Side-chain recognition between a nanobody and a bacterial TIGR04076 family protein

The target was a bacterial protein of the TIGR04076 family, possibly a single domain of it, and the binder was a 122-residue nanobody. All structures and binding outcomes described here were computed rather than measured.

Target sequence: MYLSAKTLKIRVYDIKGNCPIYKLNQIFYVKNGYILESDINLCMHSLASIMPYYIALSRGIDPRELNIGDKNNQAYVQCLDPCDKTKGGTVTFEITIENFN

Starting nanobody: QVQLQESGGGLVQAGGSLRLSCAASGTINFIIRSGWYRQAPGKERELVASISGGGYTDYADSVKGRFTISRDNAKNTVYLQMNSLKPEDTAVYYCAVYALDLDDYLKIIEYWGQGTQVTVSS

Predicted structure:
């Protein structure tokens, strides 16, 4: 039986410093393994941090095998921000693989 | 076409043990996860244990400490060692394997066995 790629729910999990874009608990999605779906503005630096992982995660690859989580269905990635130079914030995203079971 | 076949079920007294096996008829490439599910009459199918392609295991709370999932890649076989069995473990047990599709990597292939009955008497 063939299944579509899993939906990834991406939640703003933690913000260190001052982020002009994100607020805690904002959510956006990767649908069908390649469709970015968002009601909020997205920072290009945060997308760069997600880009290495979304293909594997949307196929259900265990985040522990990618060294970005401690559970089978939740991953964590950090937006790279040279805070001292940008005076911006550092955002950590929680990526949940939906319908894992 | 690769098929999964469960074996090792049967009738056992409470406190006893069983080892279920799930043999694949051929090689399944790019395994994401293998798992054991169970379904008792009138209940929904539930995940019992899973093992990732890299060997990470997870268990339902109701079976932690009693059941152990393992895999032998050379034999294309996944096992469920069930110890300290209880009457509430009575169910049909199904093996499932999830793999990447070699022809369409945007899709996941889901393989299921036919199920094996486990009955635990008091």
């Amino acid at each position: 039986m063939y299944l579509s790629a899993k939906t990834l729910k991406i939640r703003v999990y933690d913000i260190k410093g001052n982020c002009p874009i994100y607020k805690l608990n904002q959510i956006f999605y990767v649908k069908n393994g390649y469709i970015l779906e968002s009601d909020i503005n997205l920072c290009m630096h945060s997308l760069a941090s997600i880009m290495p992982y979304y293909i594997a995660l949307s196929r259900g690859i265990d985040p522990r095998e990618l060294n970005i989580g401690d559970k089978n269905n939740q991953a964590y990635v950090q937006c790279l921000d040279p805070c001292d130079k940008t005076k911006g914030g550092t955002v950590t995203f929680e990526i949940t693989i939906e319908n894992f079971n | 076409q690769v098929q999964l076949q469960e074996s090792g079920g049967g009738l056992v007294q409470a406190g006893g043990s069983l080892r279920l096996s799930c043999a694949a008829s051929g090689t399944i490439n790019f395994i994401i996860r293998s798992g054991w599910y169970r379904q008792a009459p009138g209940k929904e199918r539930e995940l019992v244990a899973s093992i990732s392609g890299g060997g990470y295991t997870d268990y339902a709370d109701s079976v932690k400490g009693r059941f152990t999932i393992s895999r032998d890649n050379a034999k294309n076989t996944v096992y469920l060692q069930m110890n300290s069995l209880k009457p509430e473990d009575t169910a049909v047990y199904y093996c499932a394997v999830y793999a990447l599709d070699l022809d369409d990597y945007l899709k996941i292939i889901e393989y299921w066995g036919q199920g094996t009955q486990v009955t635990v008497s008091s």

Residues are numbered sequentially along each chain, without an antibody numbering scheme. In the starting model, the nanobody's CDR3 lay along the target's N-terminal loop, with Ile108 and Glu110 forming backbone hydrogen bonds to target Leu3 and Met1. It also packed against target Tyr2, Lys6 and the helical Arg59. CDR2 faced a charged patch comprising target Asp62, Arg64 and Glu65, and donated hydrogen bonds to the last of these from Ser52, Gly53 and Gly54. In CDR1, Ile32 rested on target Gly60 and Ile61, while Arg33 reached target Phe100.

Each trial was made from, and compared with, the best design up to that point, called the parent. Mutations always refer to the nanobody.

Trial 1. Asp104→Asn/Ile108→Met changed CDR3, where Asp104 had no steady contact and Ile108 bonded to the target's Leu3 backbone and packed on its Lys6 and Arg59. The pair was computed to be favorable and became the parent. Asn104 hydrogen-bonded to target Tyr2, while Met108 kept the old contacts and added packing on Leu3. A backbone bond to Arg59 passed from nanobody Tyr105 to Leu106. Either the neutral amide or the longer, flexible methionine could have supplied the gain.

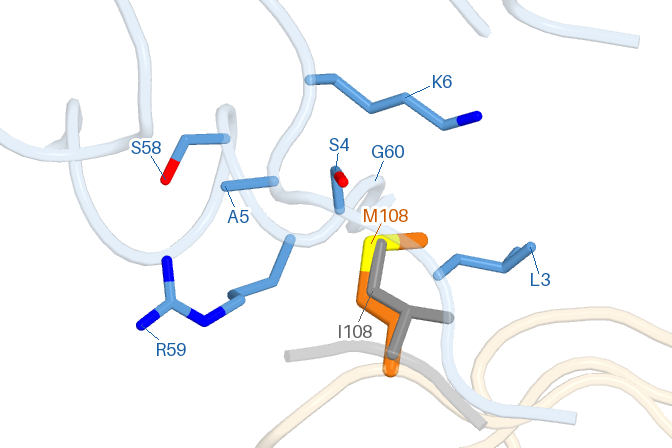
Ile108→Met beside target Leu3, Lys6 and Arg59, with the old side chain gray, the new one orange and target residues blue. Only one of the repeated predictions is pictured each time, with dashes for its possible hydrogen bonds; the text follows the consensus of the predictions, so the two can differ.

Trial 2. Asp58→His replaced a CDR2 residue that formed a salt bridge with target Arg64, bonded to and packed on target Asn72, and lay close to target Asp62. The calculation favored this mutation, and it was carried forward. His58 retained only the packing on Asn72, while nanobody Arg33 gained hydrogen bonds to target Asn73 and the backbones of Gly60 and Asn72. Relieving the repulsion between the aspartates plausibly outweighed the lost salt bridge.

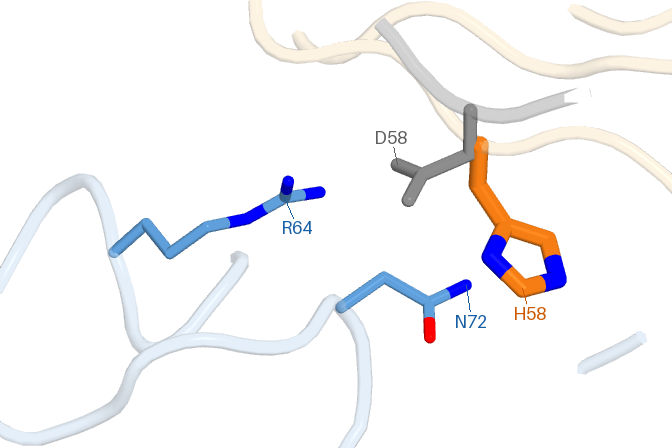
Asp58→His with target Arg64 and Asn72.

Trial 3. Tyr56→Trp/Ile109→Thr altered a CDR2 ring lying on target Arg64 and Glu65 and a CDR3 side chain lying on target Tyr2. The combination was predicted to be strongly deleterious. Both new residues kept those partners, and Thr109 also touched target Met1, but nanobody Arg33 lost its bonds to target Gly60, Asn72 and Asn73. The bulkier indole or the more polar threonine may have fitted less well.

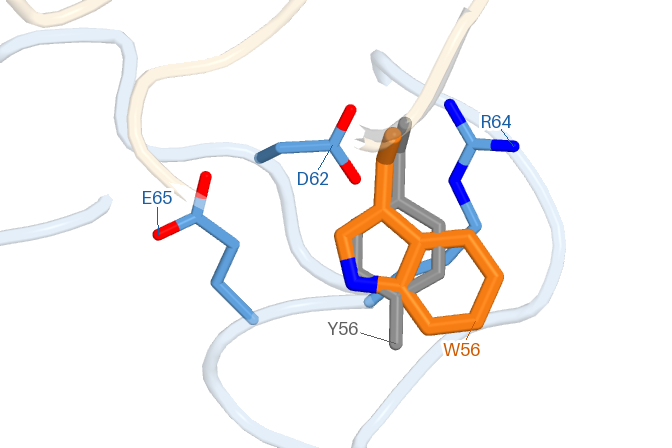
Tyr56→Trp with target Asp62, Arg64 and Glu65.

Trial 4. Ile32→Arg/Leu100→Phe exchanged two aliphatic residues, the first packed on target Gly60 and Ile61 and the second on target Arg59. The calculation strongly disfavored the pair and yielded no reliable binding geometry. A charge at a nonpolar contact, or a ring in place of leucine, may have disturbed this short stretch of the site.

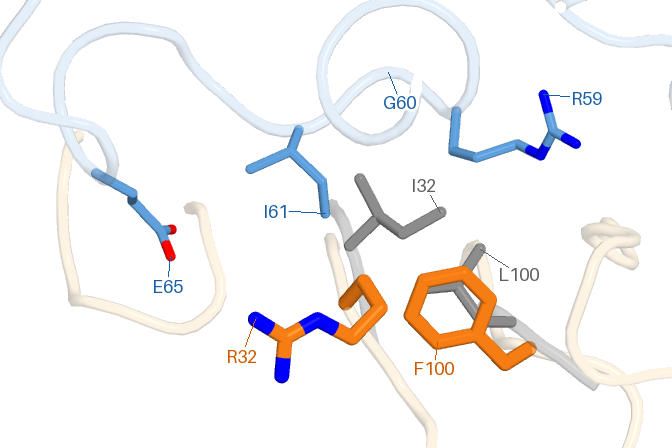
Ile32→Arg/Leu100→Phe with target Arg59, Gly60, Ile61 and Glu65.

Trial 5. His58→Asp/Met108→Ile restored two starting residues. His58 had packed on target Asn72, and Met108 on target Leu3, Lys6, Arg59 and Phe100. The reversion was computed to be strongly unfavorable. Asp58 recovered its salt bridge but again lay near target Asp62, Ile108 missed Lys6 and Phe100, and the Arg33 bonds gained in trial 2 disappeared. Asn104 was still present, so it could not by itself sustain the parent's predicted advantage.

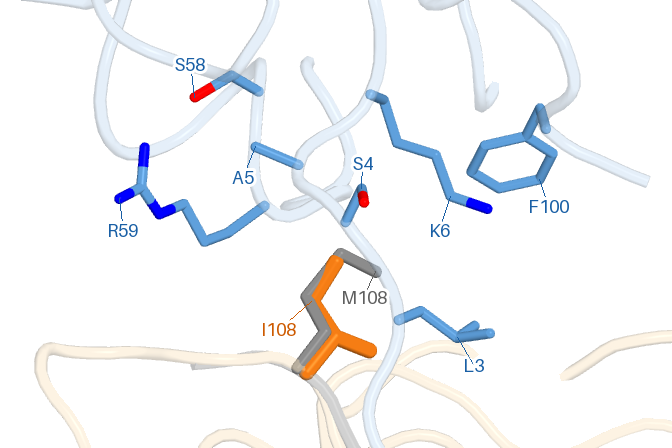
Met108→Ile with target Leu3, Lys6, Arg59 and Phe100.

Trial 6. Tyr56→Glu put an acid in place of the ring covering target Arg64 and Glu65. It was predicted to be strongly deleterious. Glu56 formed a salt bridge with Arg64 but lost the packing on Glu65, and nanobody Arg33 traded its bonds to target Gly60, Asn72 and Asn73 for one to the Phe100 backbone. An ion pair apparently could not replace a broad ring, especially with the target's own carboxylates nearby.

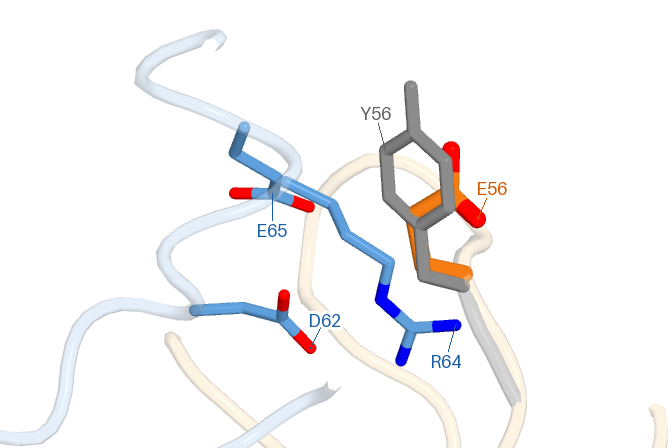
Tyr56→Glu with target Asp62, Arg64 and Glu65.

Trial 7. Leu106→Phe enlarged a CDR3 residue that only grazed target Arg59. The mutation was predicted to be neutral, and the parent was kept. Phe106 hydrogen-bonded to Arg59 through its backbone, an interaction that needs no particular side chain. The ring apparently found nothing further to grip.

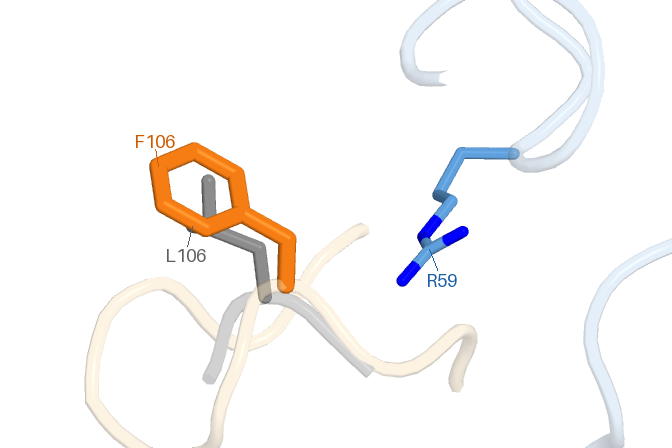
Leu106→Phe with target Arg59.

Trial 8. Ser52→Glu/Ile109→Gly changed a CDR2 serine that packed on target Asp62 and Glu65 and bonded to the latter, together with the isoleucine on target Tyr2. This pair was strongly disfavored by the calculation, and the complex could not be placed with confidence. Glutamate would bring negative charge between two acids, and glycine would remove a packing side chain. Either could account for the result.

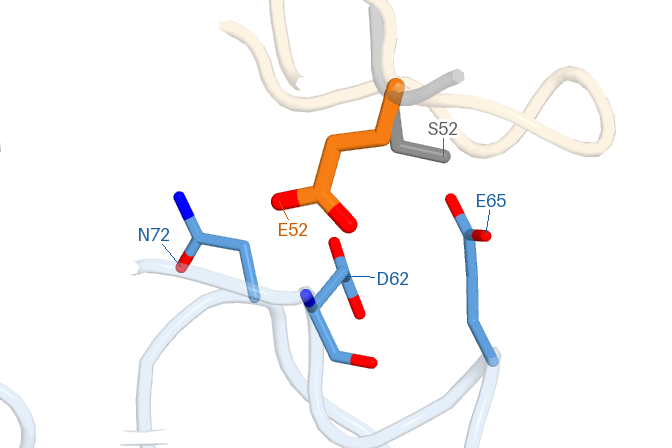
Ser52→Glu, with the variant laid onto the parent's pose, beside target Asp62, Glu65 and Asn72.

Trial 9. Ile32→Met substituted an unbranched chain for the CDR1 residue seated on target Gly60 and Ile61. Its effect was computed to be strongly unfavorable. Met32 touched target Arg59 and Ile61 but left Gly60, and nanobody Arg33 shifted its bonding to the target's Phe100 backbone. Both side chains are hydrophobic, so the position probably depended on isoleucine's compact, branched shape.

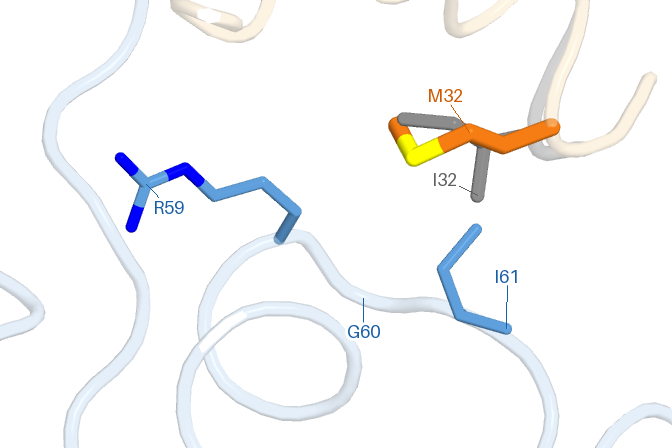
Ile32→Met with target Arg59, Gly60 and Ile61.

Trial 10. Asp101→Pro/Met108→Val replaced a CDR3 aspartate that bonded to and packed on target Tyr2, and the methionine spanning target Leu3, Lys6, Arg59 and Phe100. The calculation disfavored the pair. Pro101 still touched Tyr2, but neither it nor Asn104 hydrogen-bonded to that residue. Val108 kept the backbone bond and packed only on Arg59. Nanobody Leu106 gained contacts with target Ala5 and Tyr34, which apparently did not offset these losses.

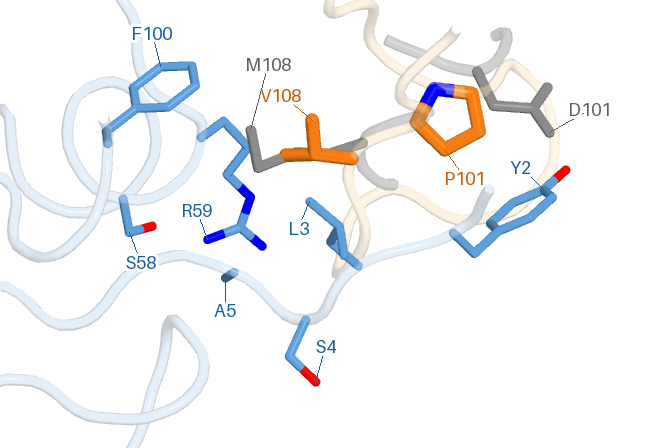
Met108→Val/Asp101→Pro with target Tyr2, Leu3, Arg59 and Phe100.

Trial 11. Leu100→Ile/Leu106→Ile moved the branch point in two CDR3 side chains, one packed on target Arg59 and the other at its fringe. These mutations were predicted to be strongly deleterious. Ile100 still met Arg59, Ile106 brushed target Ala5 and Arg59, and nanobody Arg33 again switched to target Phe100. The local contacts did not explain so large an effect, although branching next to the backbone may have strained the loop.

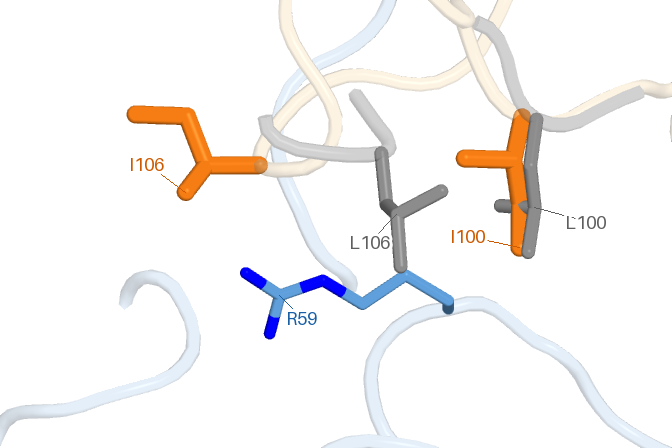
Leu100→Ile/Leu106→Ile with target Arg59.

Trial 12. Tyr56→Phe/Ile109→Pro removed the hydroxyl from the ring on target Arg64 and Glu65 and replaced the residue on target Tyr2. The result was computed to be strongly unfavorable, with no dependable docked arrangement. Proline may have distorted the backbone between nanobody residues 108 and 110, both of which bonded to the target's N-terminal loop, but its effect was not separated from that of Phe56.

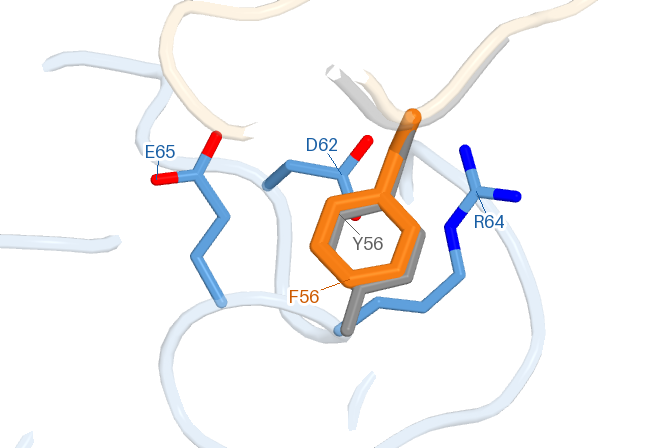
Tyr56→Phe, with the variant laid onto the parent's pose, beside target Asp62, Arg64 and Glu65.

Trial 13. Glu110→Tyr changed a CDR3 residue that bonded to the target's Met1 backbone and packed on its Leu3. The calculation strongly disfavored it. Tyr110 kept both interactions, so the local contacts gave no explanation. Elsewhere, nanobody Met108 and Tyr98 gained contacts, while Ile32 and Arg33 lost theirs with target Gly60, and Arg33 also released target Asn72. The ring may have shifted the nanobody at the expense of CDR1.

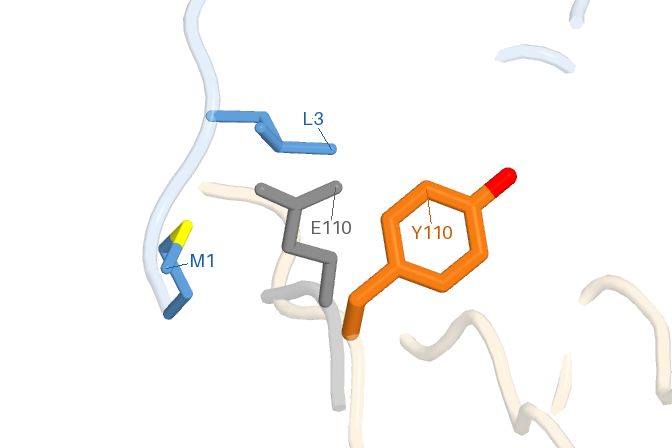
Glu110→Tyr with target Met1 and Leu3.

Trial 14. Tyr56→Asn/Leu106→Arg replaced the ring on target Arg64 and Glu65 and the leucine at the edge of target Arg59. The pair was predicted to be strongly deleterious, and its position on the target was left uncertain. Asparagine offers much less packing surface, while the new arginine could have been repelled by Arg59.

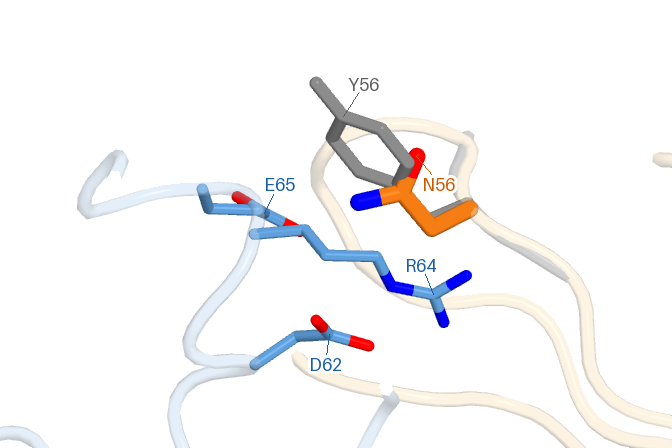
Tyr56→Asn, with the variant laid onto the parent's pose, beside target Asp62, Arg64 and Glu65.

Trial 15. Tyr56→Asp placed a short acid where the ring had met target Arg64 and Glu65. This mutation was computed to be strongly unfavorable, and no trustworthy complex emerged. As with glutamate, the likely causes were lost packing and negative charge close to target Asp62 and Glu65.

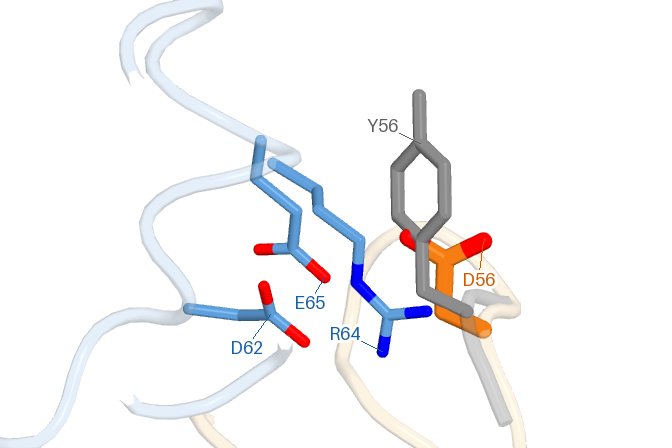
Tyr56→Asp with target Asp62, Arg64 and Glu65.

Trial 16. Asn104→Phe/Glu110→Phe replaced the amide bonded to target Tyr2 and the acid lying against target Met1 and Leu3. The double mutation was strongly disfavored by the calculation. The rings packed on Tyr2 and Leu3, respectively, but the hydrogen bonds at both positions vanished. The wider rearrangement matched that of trial 13, suggesting a shared difficulty with an aromatic residue at nanobody position 110.

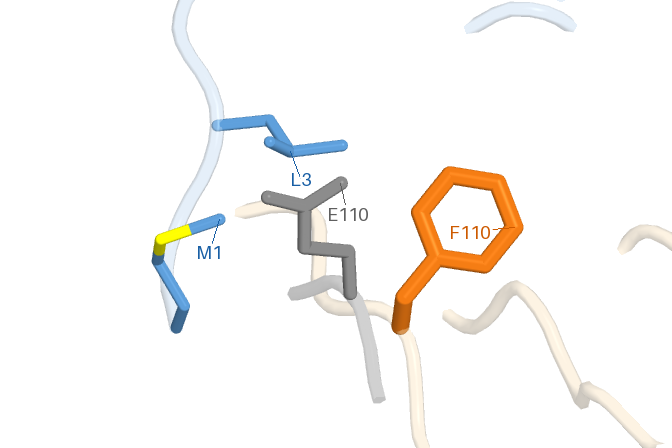
Glu110→Phe with target Met1 and Leu3.

Trial 17. Tyr56→Lys/His58→Thr altered the CDR2 rings packed on target Arg64 and Glu65 and on target Asn72, respectively. The change was predicted to be strongly deleterious. Lys56 touched only Arg64 and formed no salt bridge to the nearby acids. Thr58 stayed on Asn72 and bonded to Arg64, while nanobody Arg33 moved to the target's Asn101 backbone. Reduced coverage of Glu65 may again have contributed.

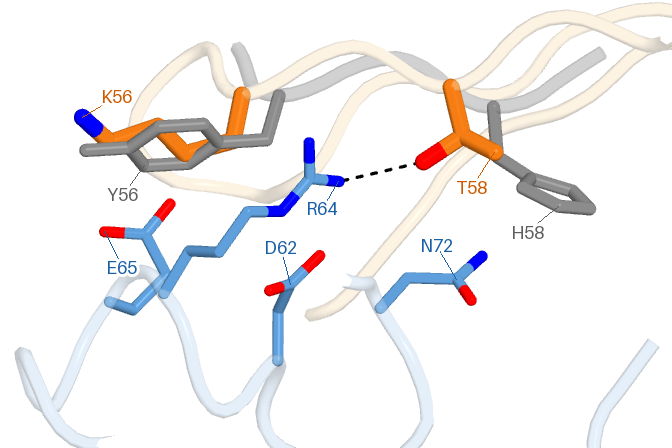
Tyr56→Lys/His58→Thr with target Asp62, Arg64, Glu65 and Asn72.

Trial 18. Ile32→His/Tyr56→Phe changed the residues packed on target Gly60 and Ile61 and on target Arg64 and Glu65. The pair was computed to be unfavorable. Both replacements kept their packing partners, although nanobody Arg33 lost its bonds to target Gly60, Asn72 and Asn73. The flat, polar imidazole or the missing hydroxyl may have been responsible. Phe56 was compatible with a defined complex here, which cast more suspicion on the proline in trial 12.

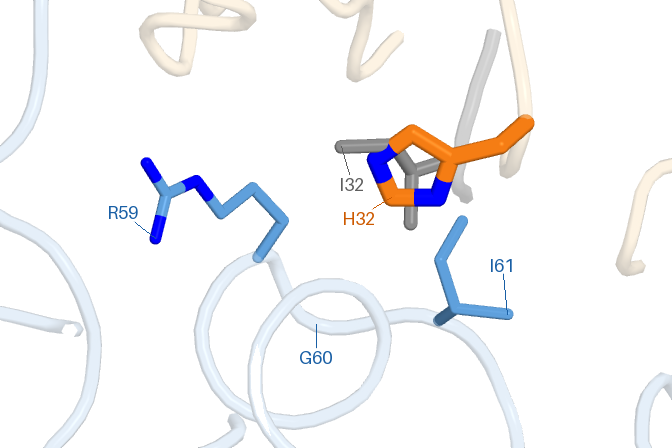
Ile32→His with target Arg59, Gly60 and Ile61.

Trial 19. Arg33→Lys/Tyr98→Phe changed the CDR1 arginine that bonded to target Gly60, Asn72 and Asn73 and packed on Phe100, along with a CDR3 ring on target Leu3 and Phe100. The pair was predicted to be beneficial and was retained. Lys33 packed on Phe100 and bonded to its backbone, Phe98 kept the tyrosine's contacts, and nanobody Ile32 also reached Phe100, although Glu110 left Leu3. A snugger nonpolar fit around Phe100 is a plausible reason, with neither mutation isolated. The arginine's bonds, whose loss had accompanied many unfavorable trials, were thus dispensable in this setting.

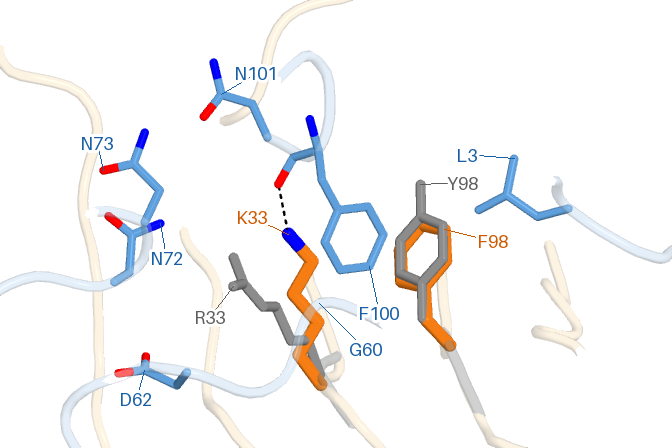
Arg33→Lys/Tyr98→Phe with target Leu3, Gly60, Asn72, Asn73 and Phe100.

The best design overall was that of trial 19, carrying Arg33→Lys/Asp58→His/Tyr98→Phe/Asp104→Asn/Ile108→Met. It was predicted to be far more favorable than the start, and its interface was modelled with confidence. In that model, framework residues Tyr37 and Leu47 also met the target's terminal Asn101.

Final nanobody: QVQLQESGGGLVQAGGSLRLSCAASGTINFIIKSGWYRQAPGKERELVASISGGGYTHYADSVKGRFTISRDNAKNTVYLQMNSLKPEDTAVYYCAVFALDLDNYLKMIEYWGQGTQVTVSS

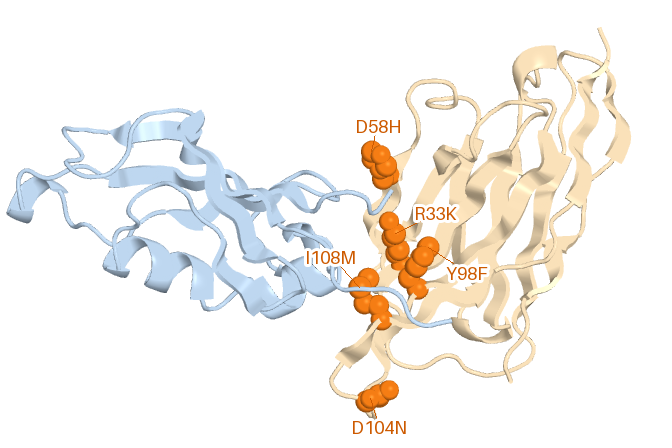
The final complex, with the target pale blue, the nanobody pale orange and side chains that differ from the start shown as orange spheres.

Along the target's N-terminal loop, the predictions favored a CDR3 that bonded to the main chain through nanobody positions 108 and 110. The preferred arrangement had a long, flexible methionine at 108, isoleucine at 109, and polar Asp101 and Asn104 bonding to target Tyr2. Around target Arg59, Gly60, Ile61 and Phe100, it had branched aliphatic residues at nanobody positions 32 and 100, with Lys33 and Phe98 against the target's phenylalanine. Many of these preferences rested on paired mutations. Nanobody position 106 accepted either leucine or phenylalanine.

At the target's charged patch, the predictions favored small hydrogen-bond donors at nanobody positions 52 to 54, tyrosine at 56 to cover Arg64 and Glu65, and histidine rather than aspartate at 58. They argued against acids in this part of CDR2, even where a salt bridge to Arg64 could form. They also argued against aromatic rings at nanobody position 110 and against replacing Ile32, even with another hydrophobic residue.